Scientist: The target is Transcription elongation factor 1 homolog, from Protostomia: MGRRKSKRKPPPKKKLTEPLAEQFNCPFCSYNSSCEVKMDKRRNLAKITCRVCQEDFKTIIHYLSEPIDVYNDWIDMCEAKN

The starting binder is this minibinder: PSRETLEKAKYKARKLSRIIFEIKMLRIAVRKGSGKSAKRKKRRIRKLKRLRDNLIREIIDLLIEDGAYDEADEVRRYFMRKIKV

Modelled complex:
């Protein structure tokens, strides 16, 4: 009669660390979630491209960079033009 | 660096990325807004800049403690370009 006690551990809860965005709104055409980031951490290079208007941006990254860091650099470049 | 150090550094780097993004969004909002709302946003930017700088230091310290000096230097050089001082 010991089958009432569960031997199963509860499954681990989903990691509640907020997921970092990997798709971003284009700063030129403002189409939602249209930008995709490709990173080459071996060469410390990254490129972000909007699939709608084909605008792109290339930047240098570090080995801990995330796609949002590339987007942030793009936004900085757009602001610096103004 | 060891797997433990890398996981800790990655966690802190993701938090750092969210903080940097929030600073940028607040700066944009300050430019578009005016008055009392802008002052509140500027105070939050200052707080977030302190948290940003602390996280950068923590990441570099973690890598140095593990003997990952090249990696720590890469991170330091990247953020020296981003922080105007």

Colleague: All structures and binding effects here are computational predictions, with no experimental measurements behind them.

Scientist: Round one makes the binder swaps R18->I/E71->D, in helices 1 and 3. What do the old residues touch?

Colleague: The starting design, our reference, has no reliable pose, so none of its contacts can be assigned. Predicted stability stays about the same, and the reference stands. I18 rests against target L20 and D71 against target Y63, with no evident benefit.

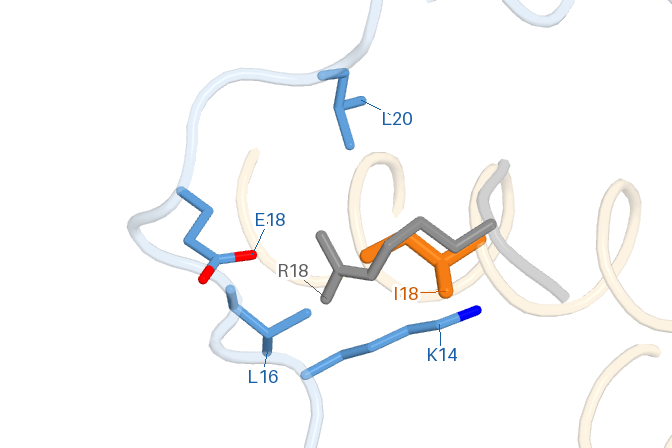
R18->I near target L16, E18 and L20, with the old side chain gray, the new one orange and target residues blue. Here and below, any dashes link polar atoms that lie close in one sampled model; the discussion ignores those that don't recur across predictions.

Scientist: What about E74->R/Y78->E, both in helix 3?

Colleague: That is predicted to destabilize the complex. One swap reverses a charge and the other replaces a ring with an acid, but with no trustworthy pose the cause is unclear.

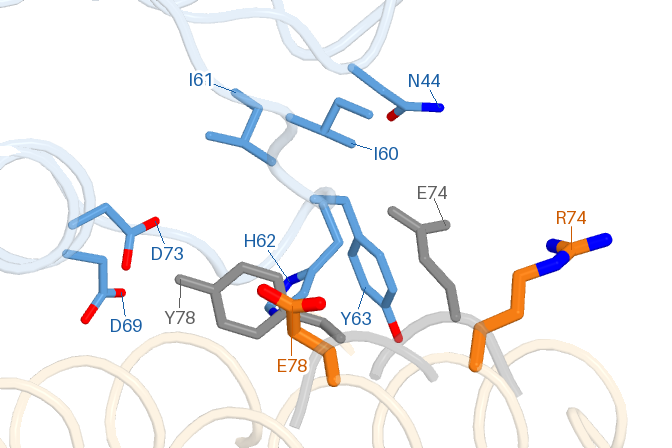
E74->R/Y78->E beside target H62, Y63 and D73.

Scientist: And K10->E/F21->E/K24->P, along helix 1?

Colleague: The trio is predicted to destabilize the complex, and the pose remains uncertain. Proline may disrupt the helix, though losing the phenylalanine or adding acids could also matter.

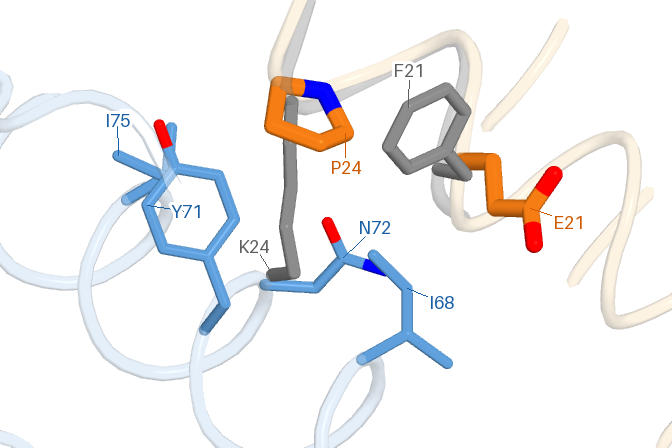
F21->E/K24->P near target I68, Y71 and I75, with the old binder laid onto the new pose.

Scientist: Next is I28->V/R31->L in helix 1, together with Y78->R.

Colleague: These are also predicted to destabilize the complex, with no dependable contacts to inspect. Both variants lacking Y78 fare worse, which hints at a role for it, but each carries other swaps.

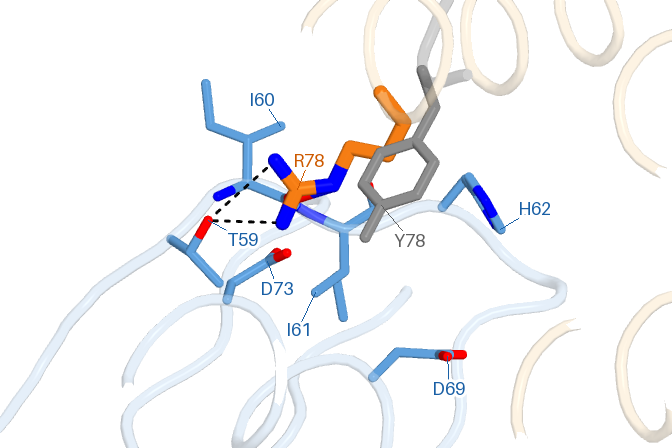
Y78->R near target I60, H62 and D73.

Scientist: How does L6->F/K24->F/R27->K do, all in helix 1?

Colleague: Predicted stability is essentially unchanged. F6 lies against target Y63 and L64, F24 meets target I75 and E79, and K27 finds no lasting partner. The added packing evidently isn't enough in this combination.

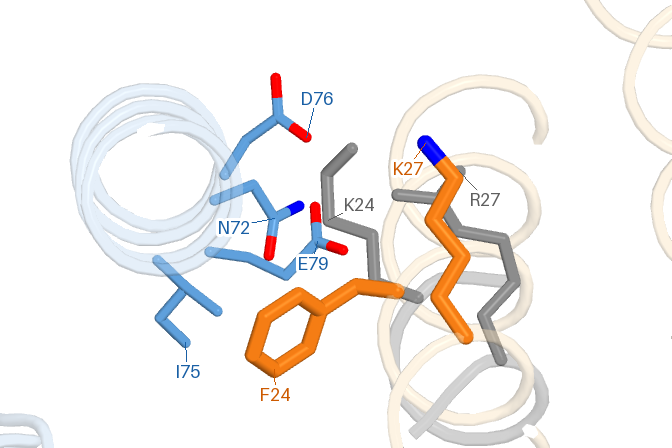
K24->F/R27->K facing target I75, D76 and E79.

Scientist: What if I20->V comes alone?

Colleague: The prediction hardly moves. Trimming one carbon from this helix 1 side chain leaves the pose unresolved.

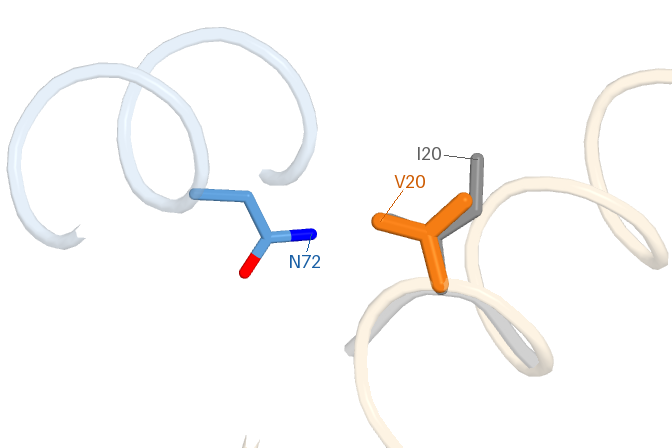
I20->V beside target N72.

Scientist: And Y11->F, in the same helix?

Colleague: It is predicted to be neutral. The ring loses its hydroxyl, and the binder still has no settled position.

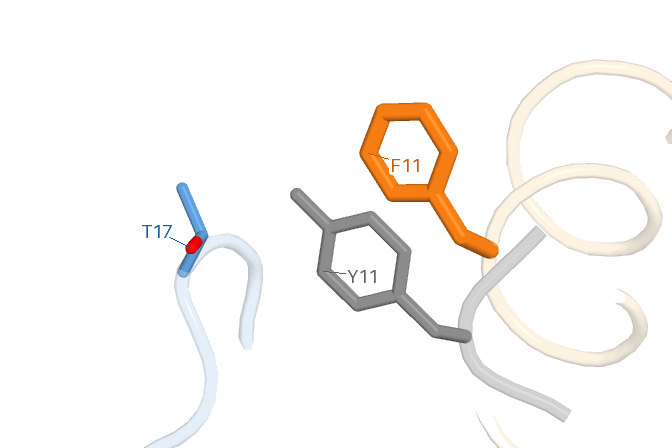
Y11->F near target T17.

Scientist: Then S17->V, also in helix 1?

Colleague: This single swap is predicted to destabilize the complex. There is no reliable pose, but valine is bulkier, lacks serine's hydroxyl and is branched close to the backbone, any of which might hurt.

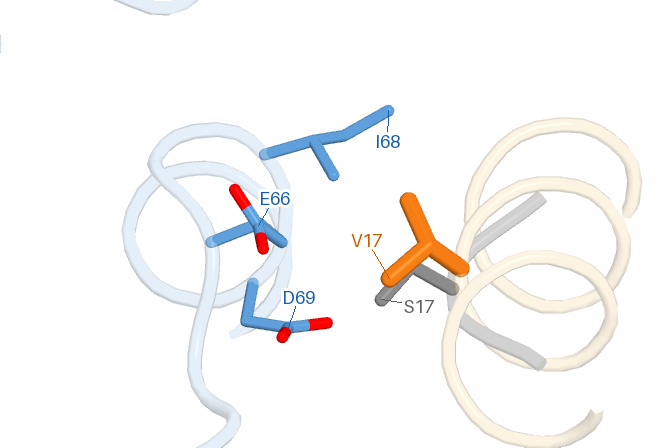
S17->V near target E66, I68 and D69.

Scientist: What happens with L6->K/R18->K?

Colleague: Stability is predicted to stay level. Position 6 gains a positive charge and 18 keeps one, without defining a pose. The starting design remains the reference.

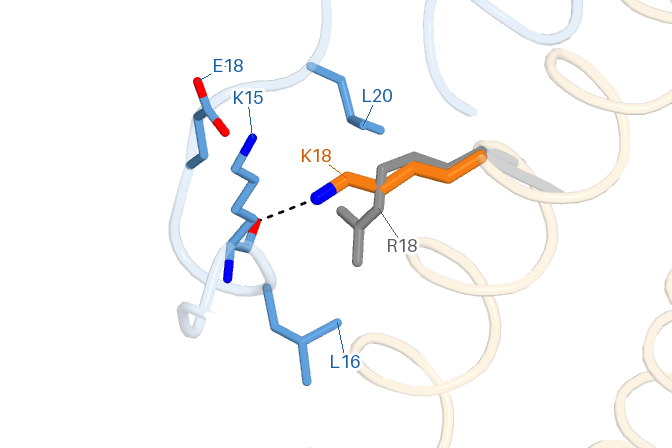
R18->K near target L16, E18 and L20.

Scientist: Round ten is A13->S/R18->L, both in helix 1.

Colleague: The pair is predicted to stabilize the complex and becomes the reference. Contacts can now be read: S13 touches target L64 and hydrogen bonds to its backbone, while L18 packs against target L20. A small polar anchor and a hydrophobic contact plausibly help seat the helix against these loop residues. Neither earns sole credit, and isoleucine at 18 reaches L20 in round one without a gain.

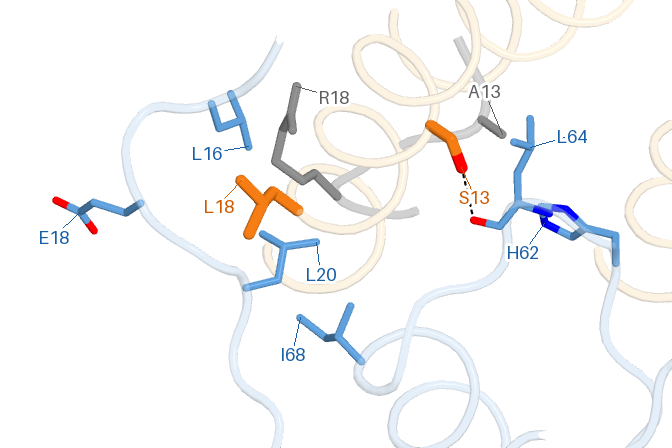
A13->S/R18->L with target L20, L64 and I68.

Scientist: From that reference, what about R14->K/S17->F/F21->Y?

Colleague: R14 lies against target L16, L20 and E66, forming a salt bridge with the last. S17 hydrogen bonds to target D69, and F21 nestles against target I68, Y71 and N72. Replacing them is predicted to destabilize the complex greatly, and the pose becomes unreliable. I suspect crowding by a ring at 17, given valine's result, though the other swaps may contribute.

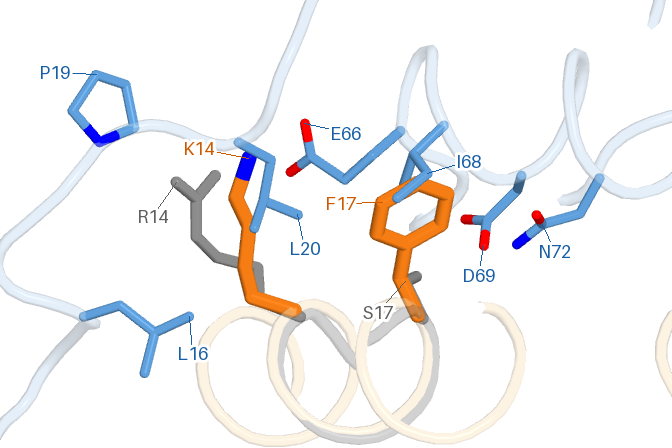
R14->K/S17->F near target L20, E66 and D69, with the variant laid onto the earlier design's pose.

Scientist: And S17->Y/R31->N/E71->I?

Colleague: Besides S17's bond to target D69, the reference has R31 grazing target E79 and E71 resting on target Y63. The prediction is a sharply destabilized complex with no credible pose. Tyrosine has a hydroxyl, but far from where serine holds it, so size at 17 is again a plausible culprit among the three.

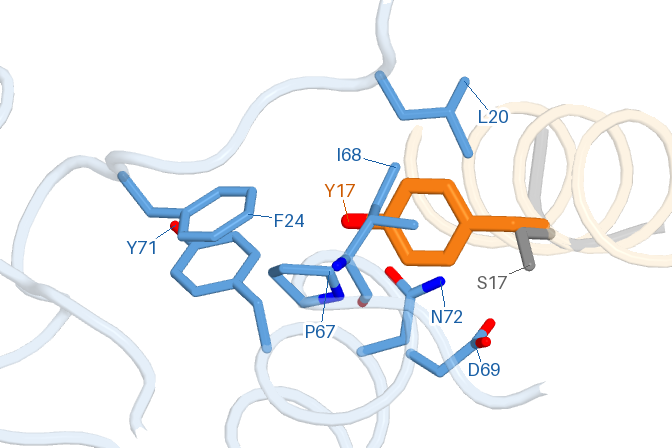
S17->Y near target I68, D69 and N72, with the variant laid onto the earlier design's pose.

Scientist: What does Y78->F do by itself?

Colleague: Y78 leans from helix 3 onto target I60, I61 and H62, and hydrogen bonds to target D73. Removing its hydroxyl is predicted to destabilize the complex. F78 keeps I61 and H62 but loses I60 and the hydrogen bond, and binder I20 slips off target N72. The bond to D73 probably helps position the ring.

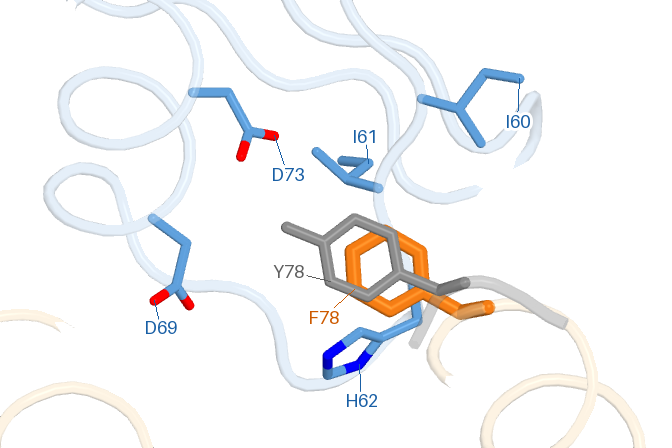
Y78->F with target I60, I61, H62 and D73.

Scientist: Next comes L6->D/K15->R/F79->Y.

Colleague: Binder L6 packs against target Y63, while binder K15 and F79 only brush target L16 and H62, respectively. The set is predicted to stabilize the complex, making it the new reference. Yet D6 only skims Y63, R15 has no persistent partner, and Y79 lightly meets target H62 and D69. Binder Y78 even loses target I60 and I61. These contacts don't explain the gain.

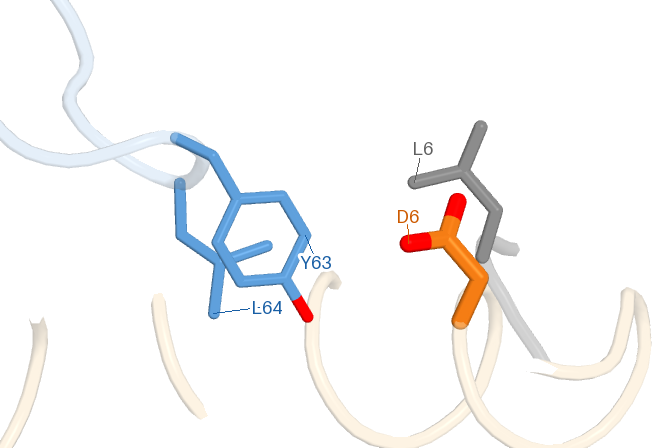
L6->D beside target Y63 and L64.

Scientist: How about R14->N/E74->P?

Colleague: R14 keeps its packing and its salt bridge to target E66, and now hydrogen bonds to the backbone of target E18. Binder E74 bonds to the backbone of target Y63. Surprisingly, predicted stability is about the same, so the reference stays. N14 and P74 only graze target E66 and H62, respectively. Other binder residues may compensate: D6 hydrogen bonds to Y63, and K10 bonds to target L64's backbone and forms a salt bridge with E66.

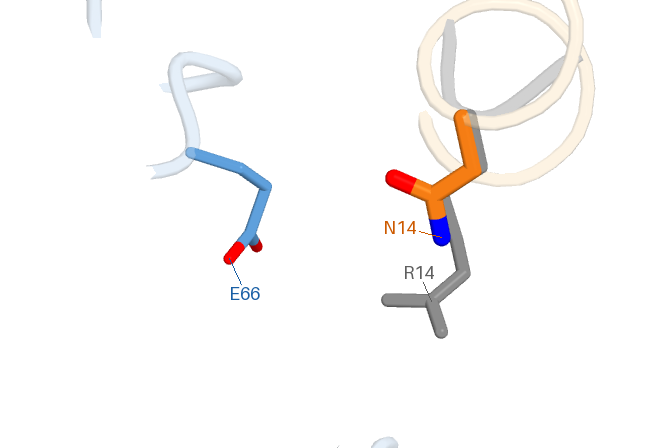
R14->N near target E66, with the old binder laid onto the new pose.

Scientist: And R14->K alone, at that same well-connected arginine?

Colleague: No appreciable change is predicted. K14 still packs against target L20 and E66, without the salt bridge, the backbone bond or the L16 contact. Arginine seems dispensable here, which points toward the other two swaps in round eleven.

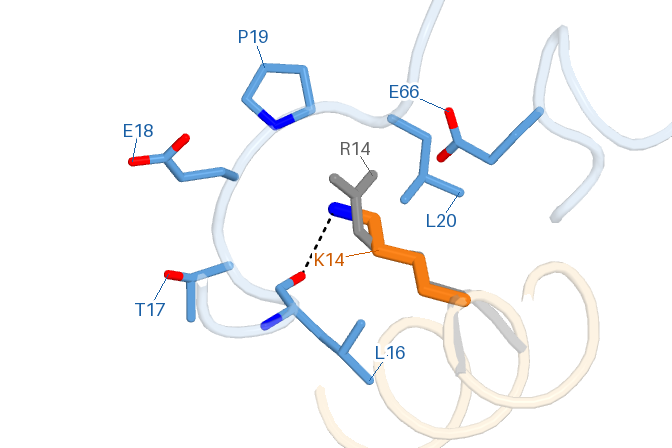
R14->K with target L16, E18, L20 and E66.

Scientist: What about S17->Y/Y78->R?

Colleague: S17 bonds to target D69, while Y78 packs against target H62 and D73 and bonds to the latter. The pair is predicted to destabilize the complex severely, leaving no dependable pose. Removing both hydrogen bonds to the target's aspartates is a likely cause, perhaps with crowding at 17, but the shares can't be separated.

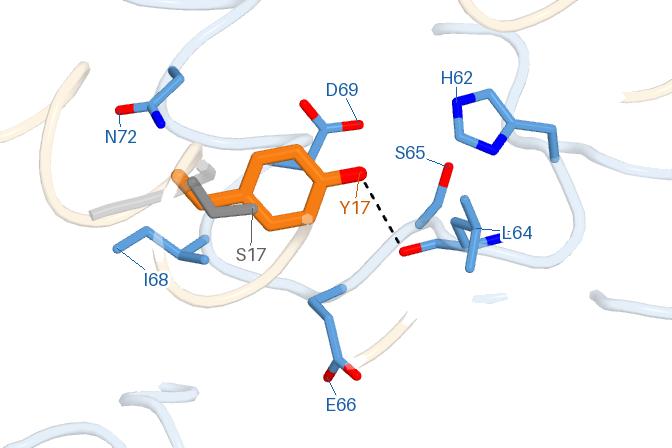
S17->Y near target I68, D69 and N72.

Scientist: And K24->L, in helix 1?

Colleague: K24 lies against target N72 and I75 and forms a salt bridge with target D76. The swap is predicted to stabilize the complex substantially, and it is carried forward. L24 packs against all three, while binder R27 takes up the salt bridge to D76 and binder I28 meets target E79. Leucine probably suits the hydrophobic surface around I75 while leaving the acid to a neighbor. Phenylalanine here brings no gain in round five, albeit with other swaps and on the starting design, so hydrophobicity alone may not suffice.

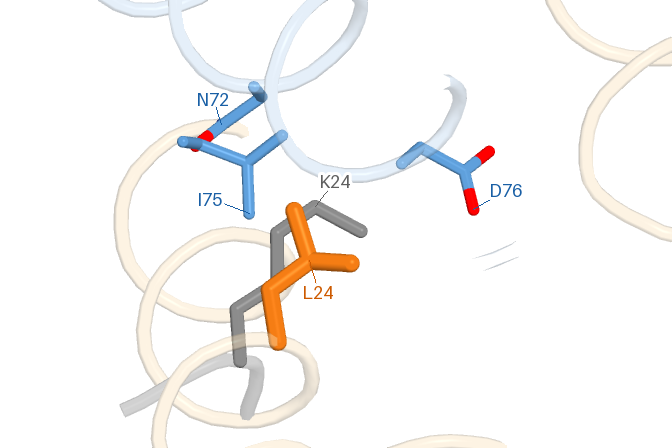
K24->L with target N72, I75 and D76.

Scientist: Which design is best overall?

Colleague: That one, combining L6->D/A13->S/K15->R/R18->L/K24->L/F79->Y. It has a confidently modelled interface and is predicted to form a far more stable complex than the start. Its sequence is: PSRETDEKAKYKSRRLSLIIFEILMLRIAVRKGSGKSAKRKKRRIRKLKRLRDNLIREIIDLLIEDGAYDEADEVRRYYMRKIKV

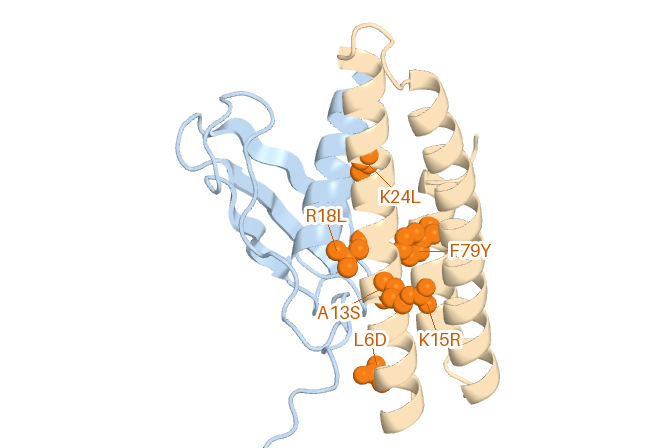
The whole final complex, with the target pale blue, the binder pale orange and side chains that differ from the start as orange spheres.

Scientist: So what does this target want from a binder?

Colleague: The predictions favor helix 1 running along the target's helix from I68 to E79. On the binder, that means a small hydroxyl at 17 for target D69, phenylalanine at 21 against target I68 and Y71, and leucine at 24 beside target I75. Arginines at 27 and 31 pair with target D76 and E79. Serine at 13 and leucine at 18, favored as a pair, meet target L64 and L20. From helix 3, tyrosine at 78 packs against target H62 and bonds to target D73, which binder K82 also engages.

Single swaps best support S17, L24 and Y78, whereas position 14 tolerates change despite its many contacts. The predictions argue against larger side chains at 17, losing the hydroxyl at 78 and keeping lysine at 24.